A glutamine in a loop of the cadherin domain of human Cadherin-19 lay against the third heavy-chain loop (CDR-H3) of the starting antibody Fv, held by backbone hydrogen bonds and a leucine side chain. The rest of the site offered a pair of isoleucines, a glycine-rich loop and scattered charges.

Target sequence: GWVWNQFFVPEEMNTTSHHIGQLRSDLDNGNNSFQYKLLGAGAGSTFIIDERTGDIYAIQKLDREERSLYILRAQVIDIATGRAVEPESEFVIKVSDINDNEPKF

Starting Fv: VH: EVQLVESGGDLVKPGGSLKLSCAASGFTSDSPFSSWVRQTPDKRLEWVATIITILNRKYYPDSVKGRFTISRDNAKNTLYLQMSSLKSEDSAMYYCARLQQGKGNQLHYWGQGTLVTVSA VL: DIVMTQSPSSLTVTAGEKVTMSCTSSQSFLGDSPADNEITWYQQKPGQPPKVLIYWASRRASGVPDRFTGSGSGTDFTLTISSVQAEDLAVYYCQNLENSRYTFGGGTKLELK

Predicted structure:
Amino acid sequence: GWVWNQFFVPEEMNTTSHHIGQLRSDLDNGNNSFQYKLLGAGAGSTFIIDERTGDIYAIQKLDREERSLYILRAQVIDIATGRAVEPESEFVIKVSDINDNEPKF
Amino acid sequence: EVQLVESGGDLVKPGGSLKLSCAASGFTSDSPFSSWVRQTPDKRLEWVATIITILNRKYYPDSVKGRFTISRDNAKNTLYLQMSSLKSEDSAMYYCARLQQGKGNQLHYWGQGTLVTVSA
Amino acid sequence: DIVMTQSPSSLTVTAGEKVTMSCTSSQSFLGDSPADNEITWYQQKPGQPPKVLIYWASRRASGVPDRFTGSGSGTDFTLTISSVQAEDLAVYYCQNLENSRYTFGGGTKLELK
Repeated sequence: GWVWNQFFVPEEMNTTSHHIGQLRSDLDNGNNSFQYKLLGAGAGSTFIIDERTGDIYAIQKLDREERSLYILRAQVIDIATGRAVEPESEFVIKVSDINDNEPKF
Repeated sequence: EVQLVESGGDLVKPGGSLKLSCAASGFTSDSPFSSWVRQTPDKRLEWVATIITILNRKYYPDSVKGRFTISRDNAKNTLYLQMSSLKSEDSAMYYCARLQQGKGNQLHYWGQGTLVTVSA
Repeated sequence: DIVMTQSPSSLTVTAGEKVTMSCTSSQSFLGDSPADNEITWYQQKPGQPPKVLIYWASRRASGVPDRFTGSGSGTDFTLTISSVQAEDLAVYYCQNLENSRYTFGGGTKLELK
């Protein structure tokens, strides 16, 4: 099954990219047999996923006043078969205030 | 003042090759996301390539995959499109474009284009 | 792959009329509200590159007059011009990004009588 479903990212980052976390299937043994994809608002333009590892990066400067919440969908595909390894799953990226951006579990 | 300037468009025969360039100036930060979009004579817009500098990811539609290669020289702030096995349907005005930071998927910055004509 | 279908392909109207054009996506991975949808509308005048009018389905880009309104969600989106002006003569395109692929609609050409 999927391991993560909610991430926090601070607004006003001054870097070209920011690692926000990892989203992957517990069936992934690290042999590069899976391909991860992001769908939904922000996918491919604001957030990108490493298709092999499931690491997620913010690639735009975020502004909580402009948009504070992103609801995205994740897919993981077996490269050899082209079939889904997990059901498509929703997850949330919340844009945090600079003073309140620490992860909470 | 921010500016994108395309160059390298030309008249070529079918099966030929071209390399397009897009010089960027006036931007205050690296663009992590750069695209080529073409406009065919019938005025349709077609996306042809995107490069995302993190992870060096490159994306293409099936119509050009295997024939076109997008690349970027970050030191020169220049985007390239290497085109090969050109066909008459590749005739178009080729634009480079960049998204506006923080405003979703919009391609806000565009050059004026460079014309590619593929004809016998 | 996602197909973006625009209708009508052209419109001829009188200045001051209200104009509505549509953009339909063949598939939706977007949320139910306009703010969650990453549909972009462009205006292109002759001899110029496209210019962003609307992003996130309903937000006006800087400097865009308030007579331009974007709406819709899911698969169906509209661009409305409440009172067409002479300077609005252009081709209008919708655009989506899904699976790292940009897809443009075929365009709606707006002409004045």

That glutamine was Q60. Antibody residues are marked HC (heavy chain) or LC (light chain), unmarked residues belong to the target, and numbering runs sequentially along each chain. All structures and effects on binding described here came from computation rather than experiment.

## Mutant 1: HC R57Q

HC R57Q, in CDR-H2, ranked about level with the starting design, which remained the running best. The arginine's salt bridge with D50 gave way to hydrogen bonds from glutamine to the backbone of I49 and E51, while LC E38 gained a salt bridge with R67. The new contacts may have offset the lost one.

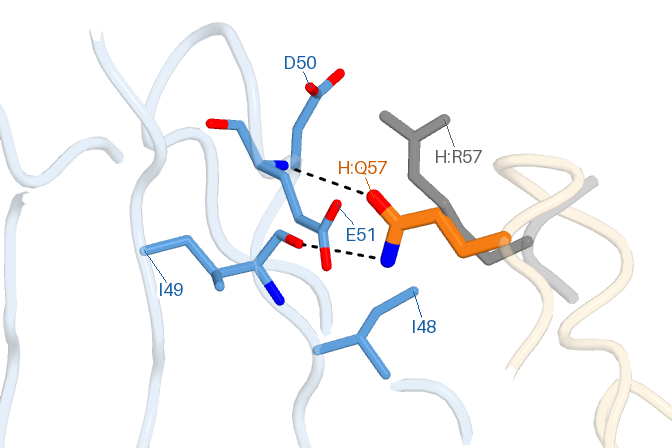
HC R57Q beside target I48, I49, D50 and E51, with the old side chain in gray, the new one in orange and target residues in blue. These views use one predicted model apiece and draw its polar contacts as dashes; some don't hold up in repeat predictions, and the text doesn't count them.

## Mutant 2: LC L97H

The CDR-L3 mutation LC L97H left the ranking essentially unchanged and was not kept. Leucine had rested on G44 and S45, whereas histidine only grazed A43 and S45. That packing seemed dispensable, although shifts elsewhere, including HC P32 settling on I59, may have compensated.

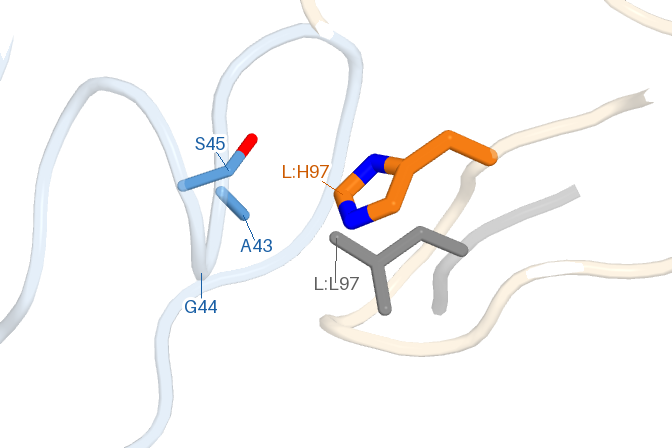
LC L97H with target A43, G44 and S45.

## Mutant 3: HC G102D

With HC G102D in CDR-H3, the design ranked lower, so glycine stayed. Its backbone had hydrogen-bonded to Q60. The mutant could not be placed reliably on the target, so any explanation is tentative: aspartate may have restricted the loop or brought an unwelcome negative charge.

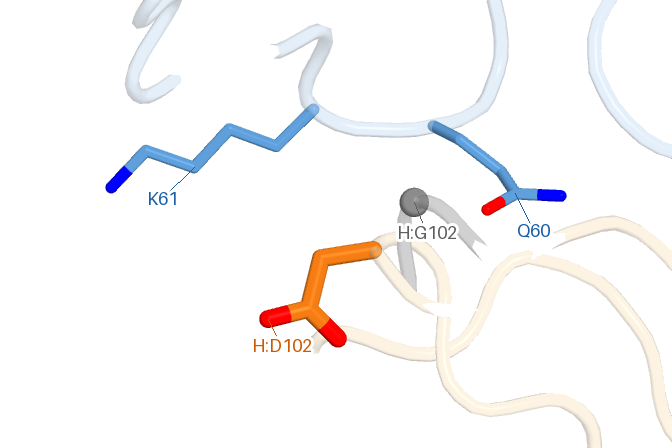
HC G102D, overlaid on the earlier design's pose, with target Q60 and K61.

## Mutant 4: LC A35I

LC A35I, in CDR-L1, ranked alongside the running best and was set aside. Alanine had made no lasting contact, while isoleucine hydrogen-bonded through its backbone to R67, and neighboring LC D36 gained a backbone bond with A41. Neither bond used the added hydrophobic bulk.

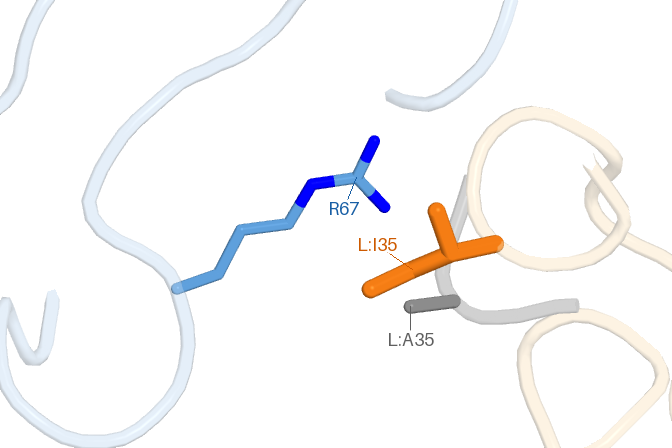
LC A35I with target R67.

## Mutant 5: LC N99T

Little changed in the ranking with LC N99T in CDR-L3, and asparagine was retained. Both side chains only brushed the region around L39. LC S100 gained a hydrogen bond to the backbone of G44 as LC L97 lost its packing there, among other rearrangements that apparently balanced out.

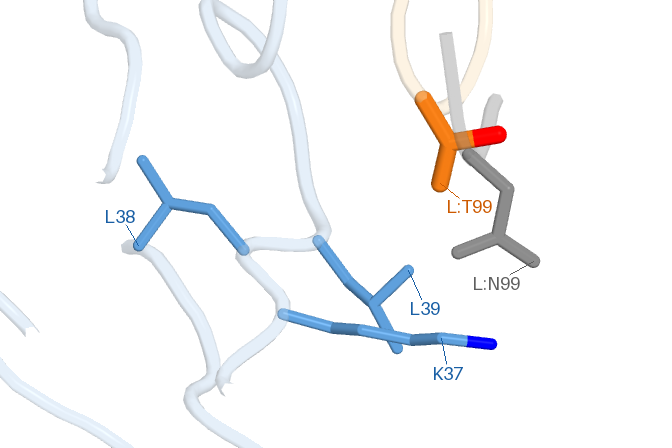
LC N99T near target K37, L38 and L39.

## Mutant 6: LC E38I

LC E38I, in CDR-L1, ranked far lower and was discarded. Glutamate had hydrogen-bonded to the backbone of G42, and the mutant gave no trustworthy model of the complex. A glycine-rich loop leaves its polar backbone accessible, and an isoleucine side chain cannot hydrogen-bond to it, which plausibly contributed to the fall.

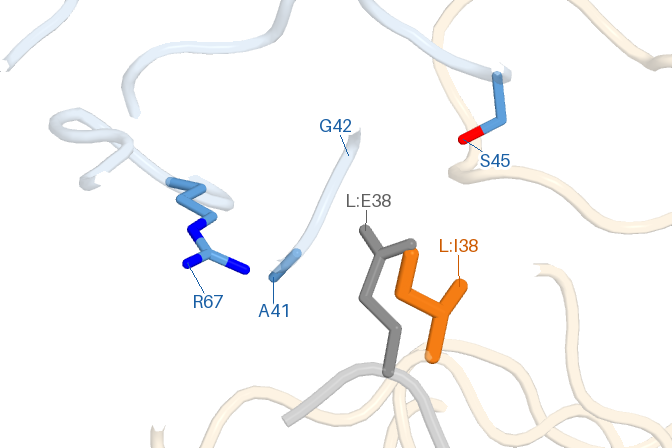
LC E38I with target A41, G42, S45 and R67.

## Mutant 7: HC F33Y, Q100G and G102Y

Together, HC F33Y in CDR-H1 and HC Q100G and HC G102Y in CDR-H3 ranked higher, making this mutant the running best. HC F33 had only skimmed G44 and S45, but the tyrosine packed against I59. HC G100 formed a backbone hydrogen bond to Q60, which the glutamine had scarcely reached.

HC Y102 kept that position's backbone bond to Q60, added a hydrogen bond to E12 and lay against K61. Tyrosine suits such a spot, since its ring can cover a lysine's hydrocarbon stem while its hydroxyl meets a carboxylate. HC Q101 also now paired backbone to backbone with K61. Because the mutations arrived together, none could take sole credit.

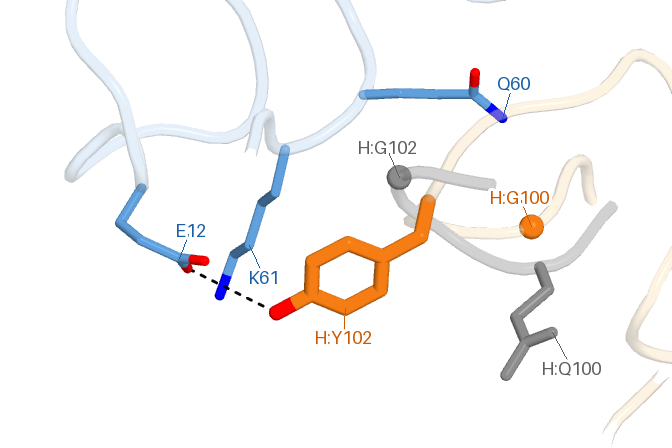
HC G102Y and HC Q100G with target E12, Q60 and K61.

## Mutant 8: HC Y33F, HC Y102P and LC L30S

The combination of HC Y33F, HC Y102P and LC L30S ranked far lower than the new running best and was dropped. HC F33 packed on S45 in place of I59, and LC S30, in CDR-L1, lost a faint contact with R73. Proline gave up the bonds to E12 and Q60 and hardly met K61, while the backbone bonds of HC G100 and HC Q101 also disappeared. Lacking an amide hydrogen and constraining the chain, proline was a likely culprit, though it was not tested alone.

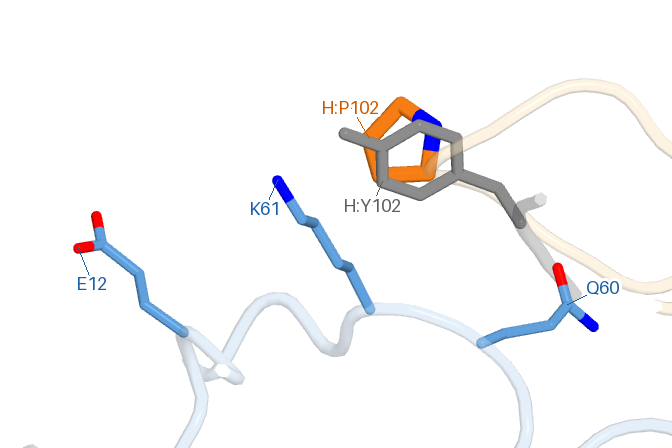
HC Y102P with target E12, Q60 and K61.

## Mutant 9: HC G100L

On its own, HC G100L ranked lower and was not adopted. The backbone hydrogen bond to Q60 dwindled to a glancing contact, and packing shifted across CDR-H1 and CDR-H2. Glycine probably allowed a close approach or a backbone shape that a bulky residue could not match.

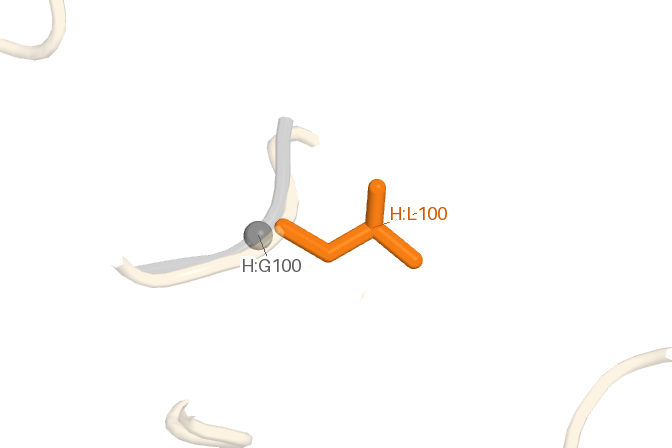
HC G100L, with the old binder overlaid on the new pose and no target residue near enough to draw.

## Mutant 10: HC Y33F, G100F and N105H

A mutant carrying HC Y33F, HC G100F and HC N105H ranked lower, leaving the running best in place. HC F33 touched I59 only lightly, HC F100 lost the backbone bond to Q60, and HC H105, in CDR-H3, lost a marginal contact with S45. This fitted a preference for glycine at HC position 100, although the other mutations may have contributed.

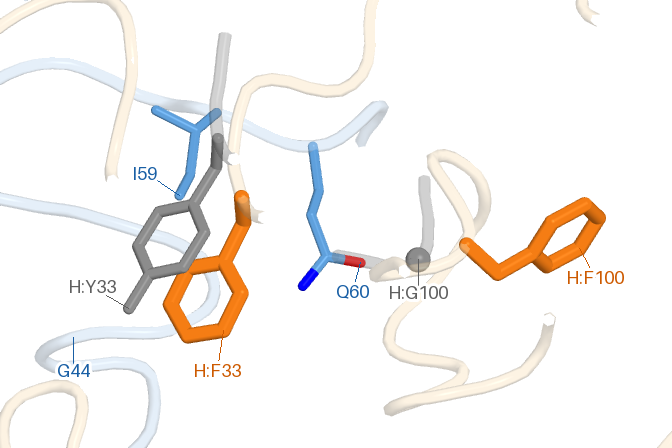
HC Y33F and HC G100F with target G44, I59 and Q60.

## Mutant 11: HC S31H

HC S31H, in CDR-H1, ranked higher and was carried forward. Neither serine nor histidine touched the target consistently, so the contacts did not explain the gain.

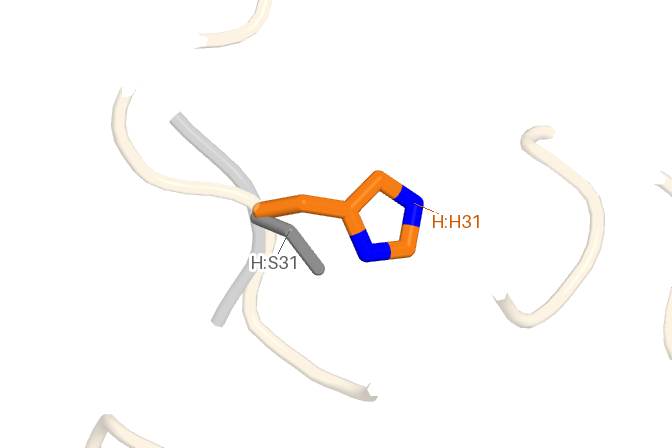
HC S31H, with no target residue near enough to draw.

## Mutant 12: HC K103S

After HC K103S in CDR-H3, the design ranked higher and became the running best. Lysine had packed against E66, formed a salt bridge with it and bonded through its backbone to Q60. Serine instead hydrogen-bonded to T46 and Y70, nestled against T46 and paired backbone to backbone with K61. Next door, HC G104 gained backbone bonds to S45 and T46. A small polar residue seemingly let the loop seat more closely, outweighing the lost salt bridge.

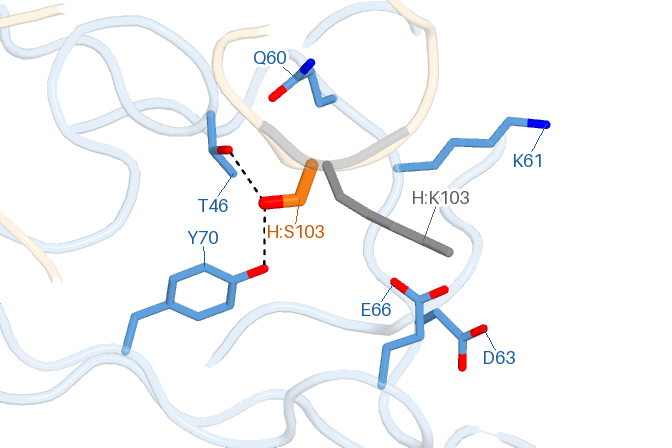
HC K103S with target T46, Q60, K61, D63, E66 and Y70.

## Mutant 13: HC Y33M, HC L99Y and LC D36G

Introduced together, HC Y33M, HC L99Y and LC D36G ranked far lower and were rejected. Methionine retained little of the tyrosine's packing on I59. HC Y99, in CDR-H3, still lay against S45 and Q60, but HC G104 lost its bonds to S45 and T46. LC G36, in CDR-L1, grazed A41, where aspartate had made no stable contact. Poorer coverage of I59 or crowding of CDR-H3 could have been responsible, but the effects could not be separated.

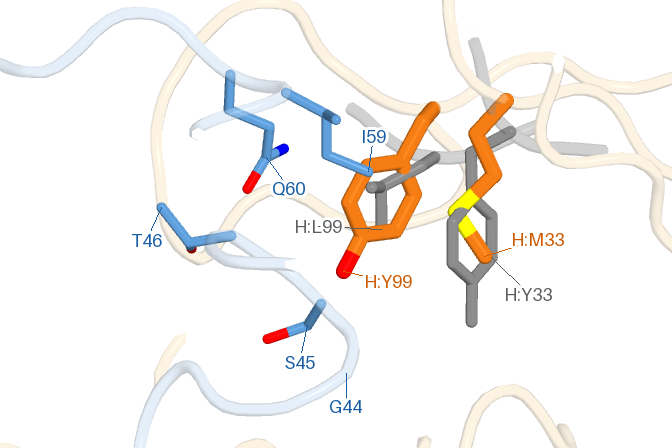
HC L99Y and HC Y33M with target G44, S45, T46, I59 and Q60.

## Mutant 14: HC Y102D

The single mutation HC Y102D ranked far lower, and tyrosine stayed. The hydrogen bonds to E12 and Q60 and the packing on E12, K61 and D63 were reduced to slight contact with Q60 and K61. HC S103 gained a bond to E66 but lost its hold on T46 and the K61 backbone. Aspartate had now ranked lower than both glycine and tyrosine here, suggesting that repulsion from E12 and D63 added to the cost of removing the ring.

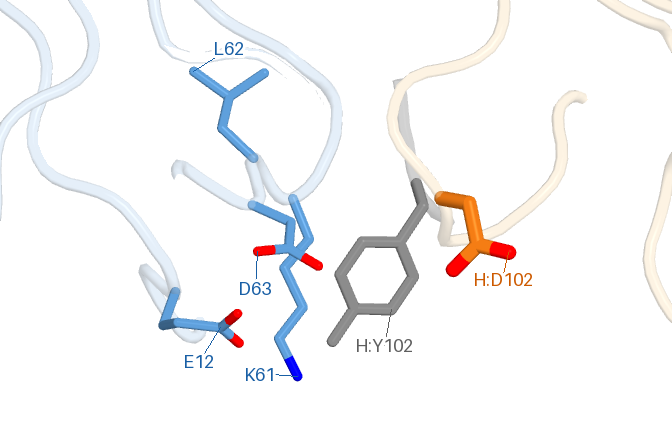
HC Y102D with target E12, K61, L62 and D63.

## Mutant 15: LC S33A

LC S33A, in CDR-L1, made no real difference to the ranking and was not kept. Serine had only just reached R73, and alanine had no regular partner, as might be expected at the rim of an interface.

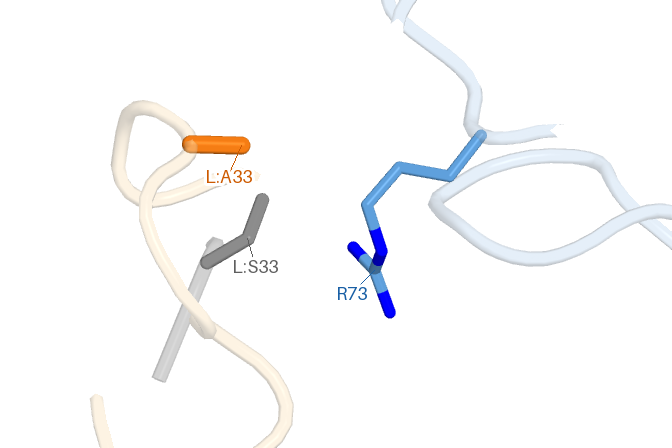
LC S33A with target R73.

## Mutant 16: LC Y55G

The framework mutation LC Y55G ranked roughly even with the running best, which stood. The tyrosine had hydrogen-bonded to E66 in the starting design but by now only brushed it, which may explain why the ring was expendable. Glycine made no persistent contact, and HC G104 lost its bond to S45 without evident cost.

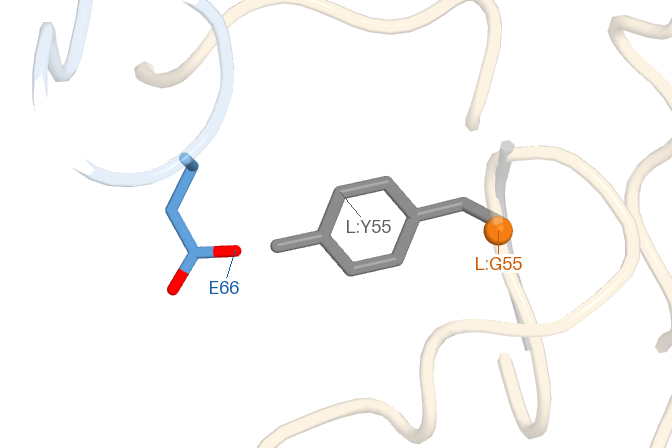
LC Y55G with target E66.

## The design and its lessons

The overall best was mutant 12, which ranked far higher than the start and had a confidently predicted interface. It carried HC S31H, HC F33Y, HC Q100G, HC G102Y and HC K103S, with the light chain unchanged.

Final Fv: VH: EVQLVESGGDLVKPGGSLKLSCAASGFTSDHPYSSWVRQTPDKRLEWVATIITILNRKYYPDSVKGRFTISRDNAKNTLYLQMSSLKSEDSAMYYCARLGQYSGNQLHYWGQGTLVTVSA VL: DIVMTQSPSSLTVTAGEKVTMSCTSSQSFLGDSPADNEITWYQQKPGQPPKVLIYWASRRASGVPDRFTGSGSGTDFTLTISSVQAEDLAVYYCQNLENSRYTFGGGTKLELK

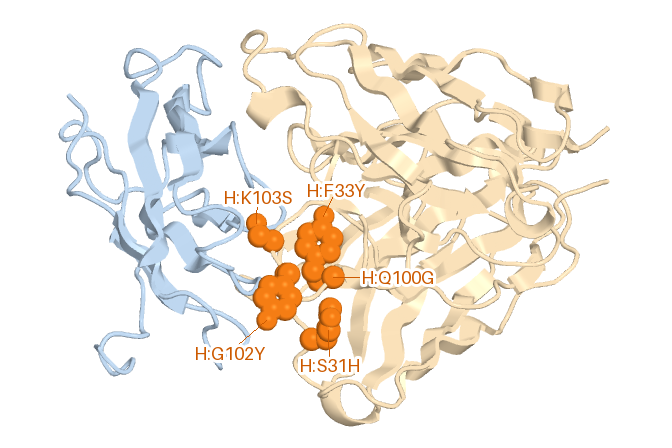
The whole final complex, with the target in pale blue, the binder in pale orange and side chains that differ from the start as orange spheres.

The predictions favored a CDR-H3 whose backbone hydrogen-bonded along Q60, K61 and T46. The preferred residues were glycine at HC 100, tyrosine at HC 102 to span E12, K61 and D63, and a small polar serine at HC 103 facing T46 and Y70. Histidine at HC 31 was also favored, for unexplained reasons.

Around that loop, the best model kept polar LC E38 against the G42 backbone and aromatic HC Y33 on I59, though the latter was never varied alone. Hydrophobic CDR-H2 residues covered I48 and Y57, LC W56 lay against A41, R67 and Y70, and LC R59 formed a salt bridge with E66, all untested by mutation. HC 57 and LC 33, 35, 55, 97 and 99 tolerated the substitutions tried.

The predictions argued against bulk at HC 100, aspartate and probably proline at HC 102, and a hydrophobic replacement such as isoleucine for LC E38.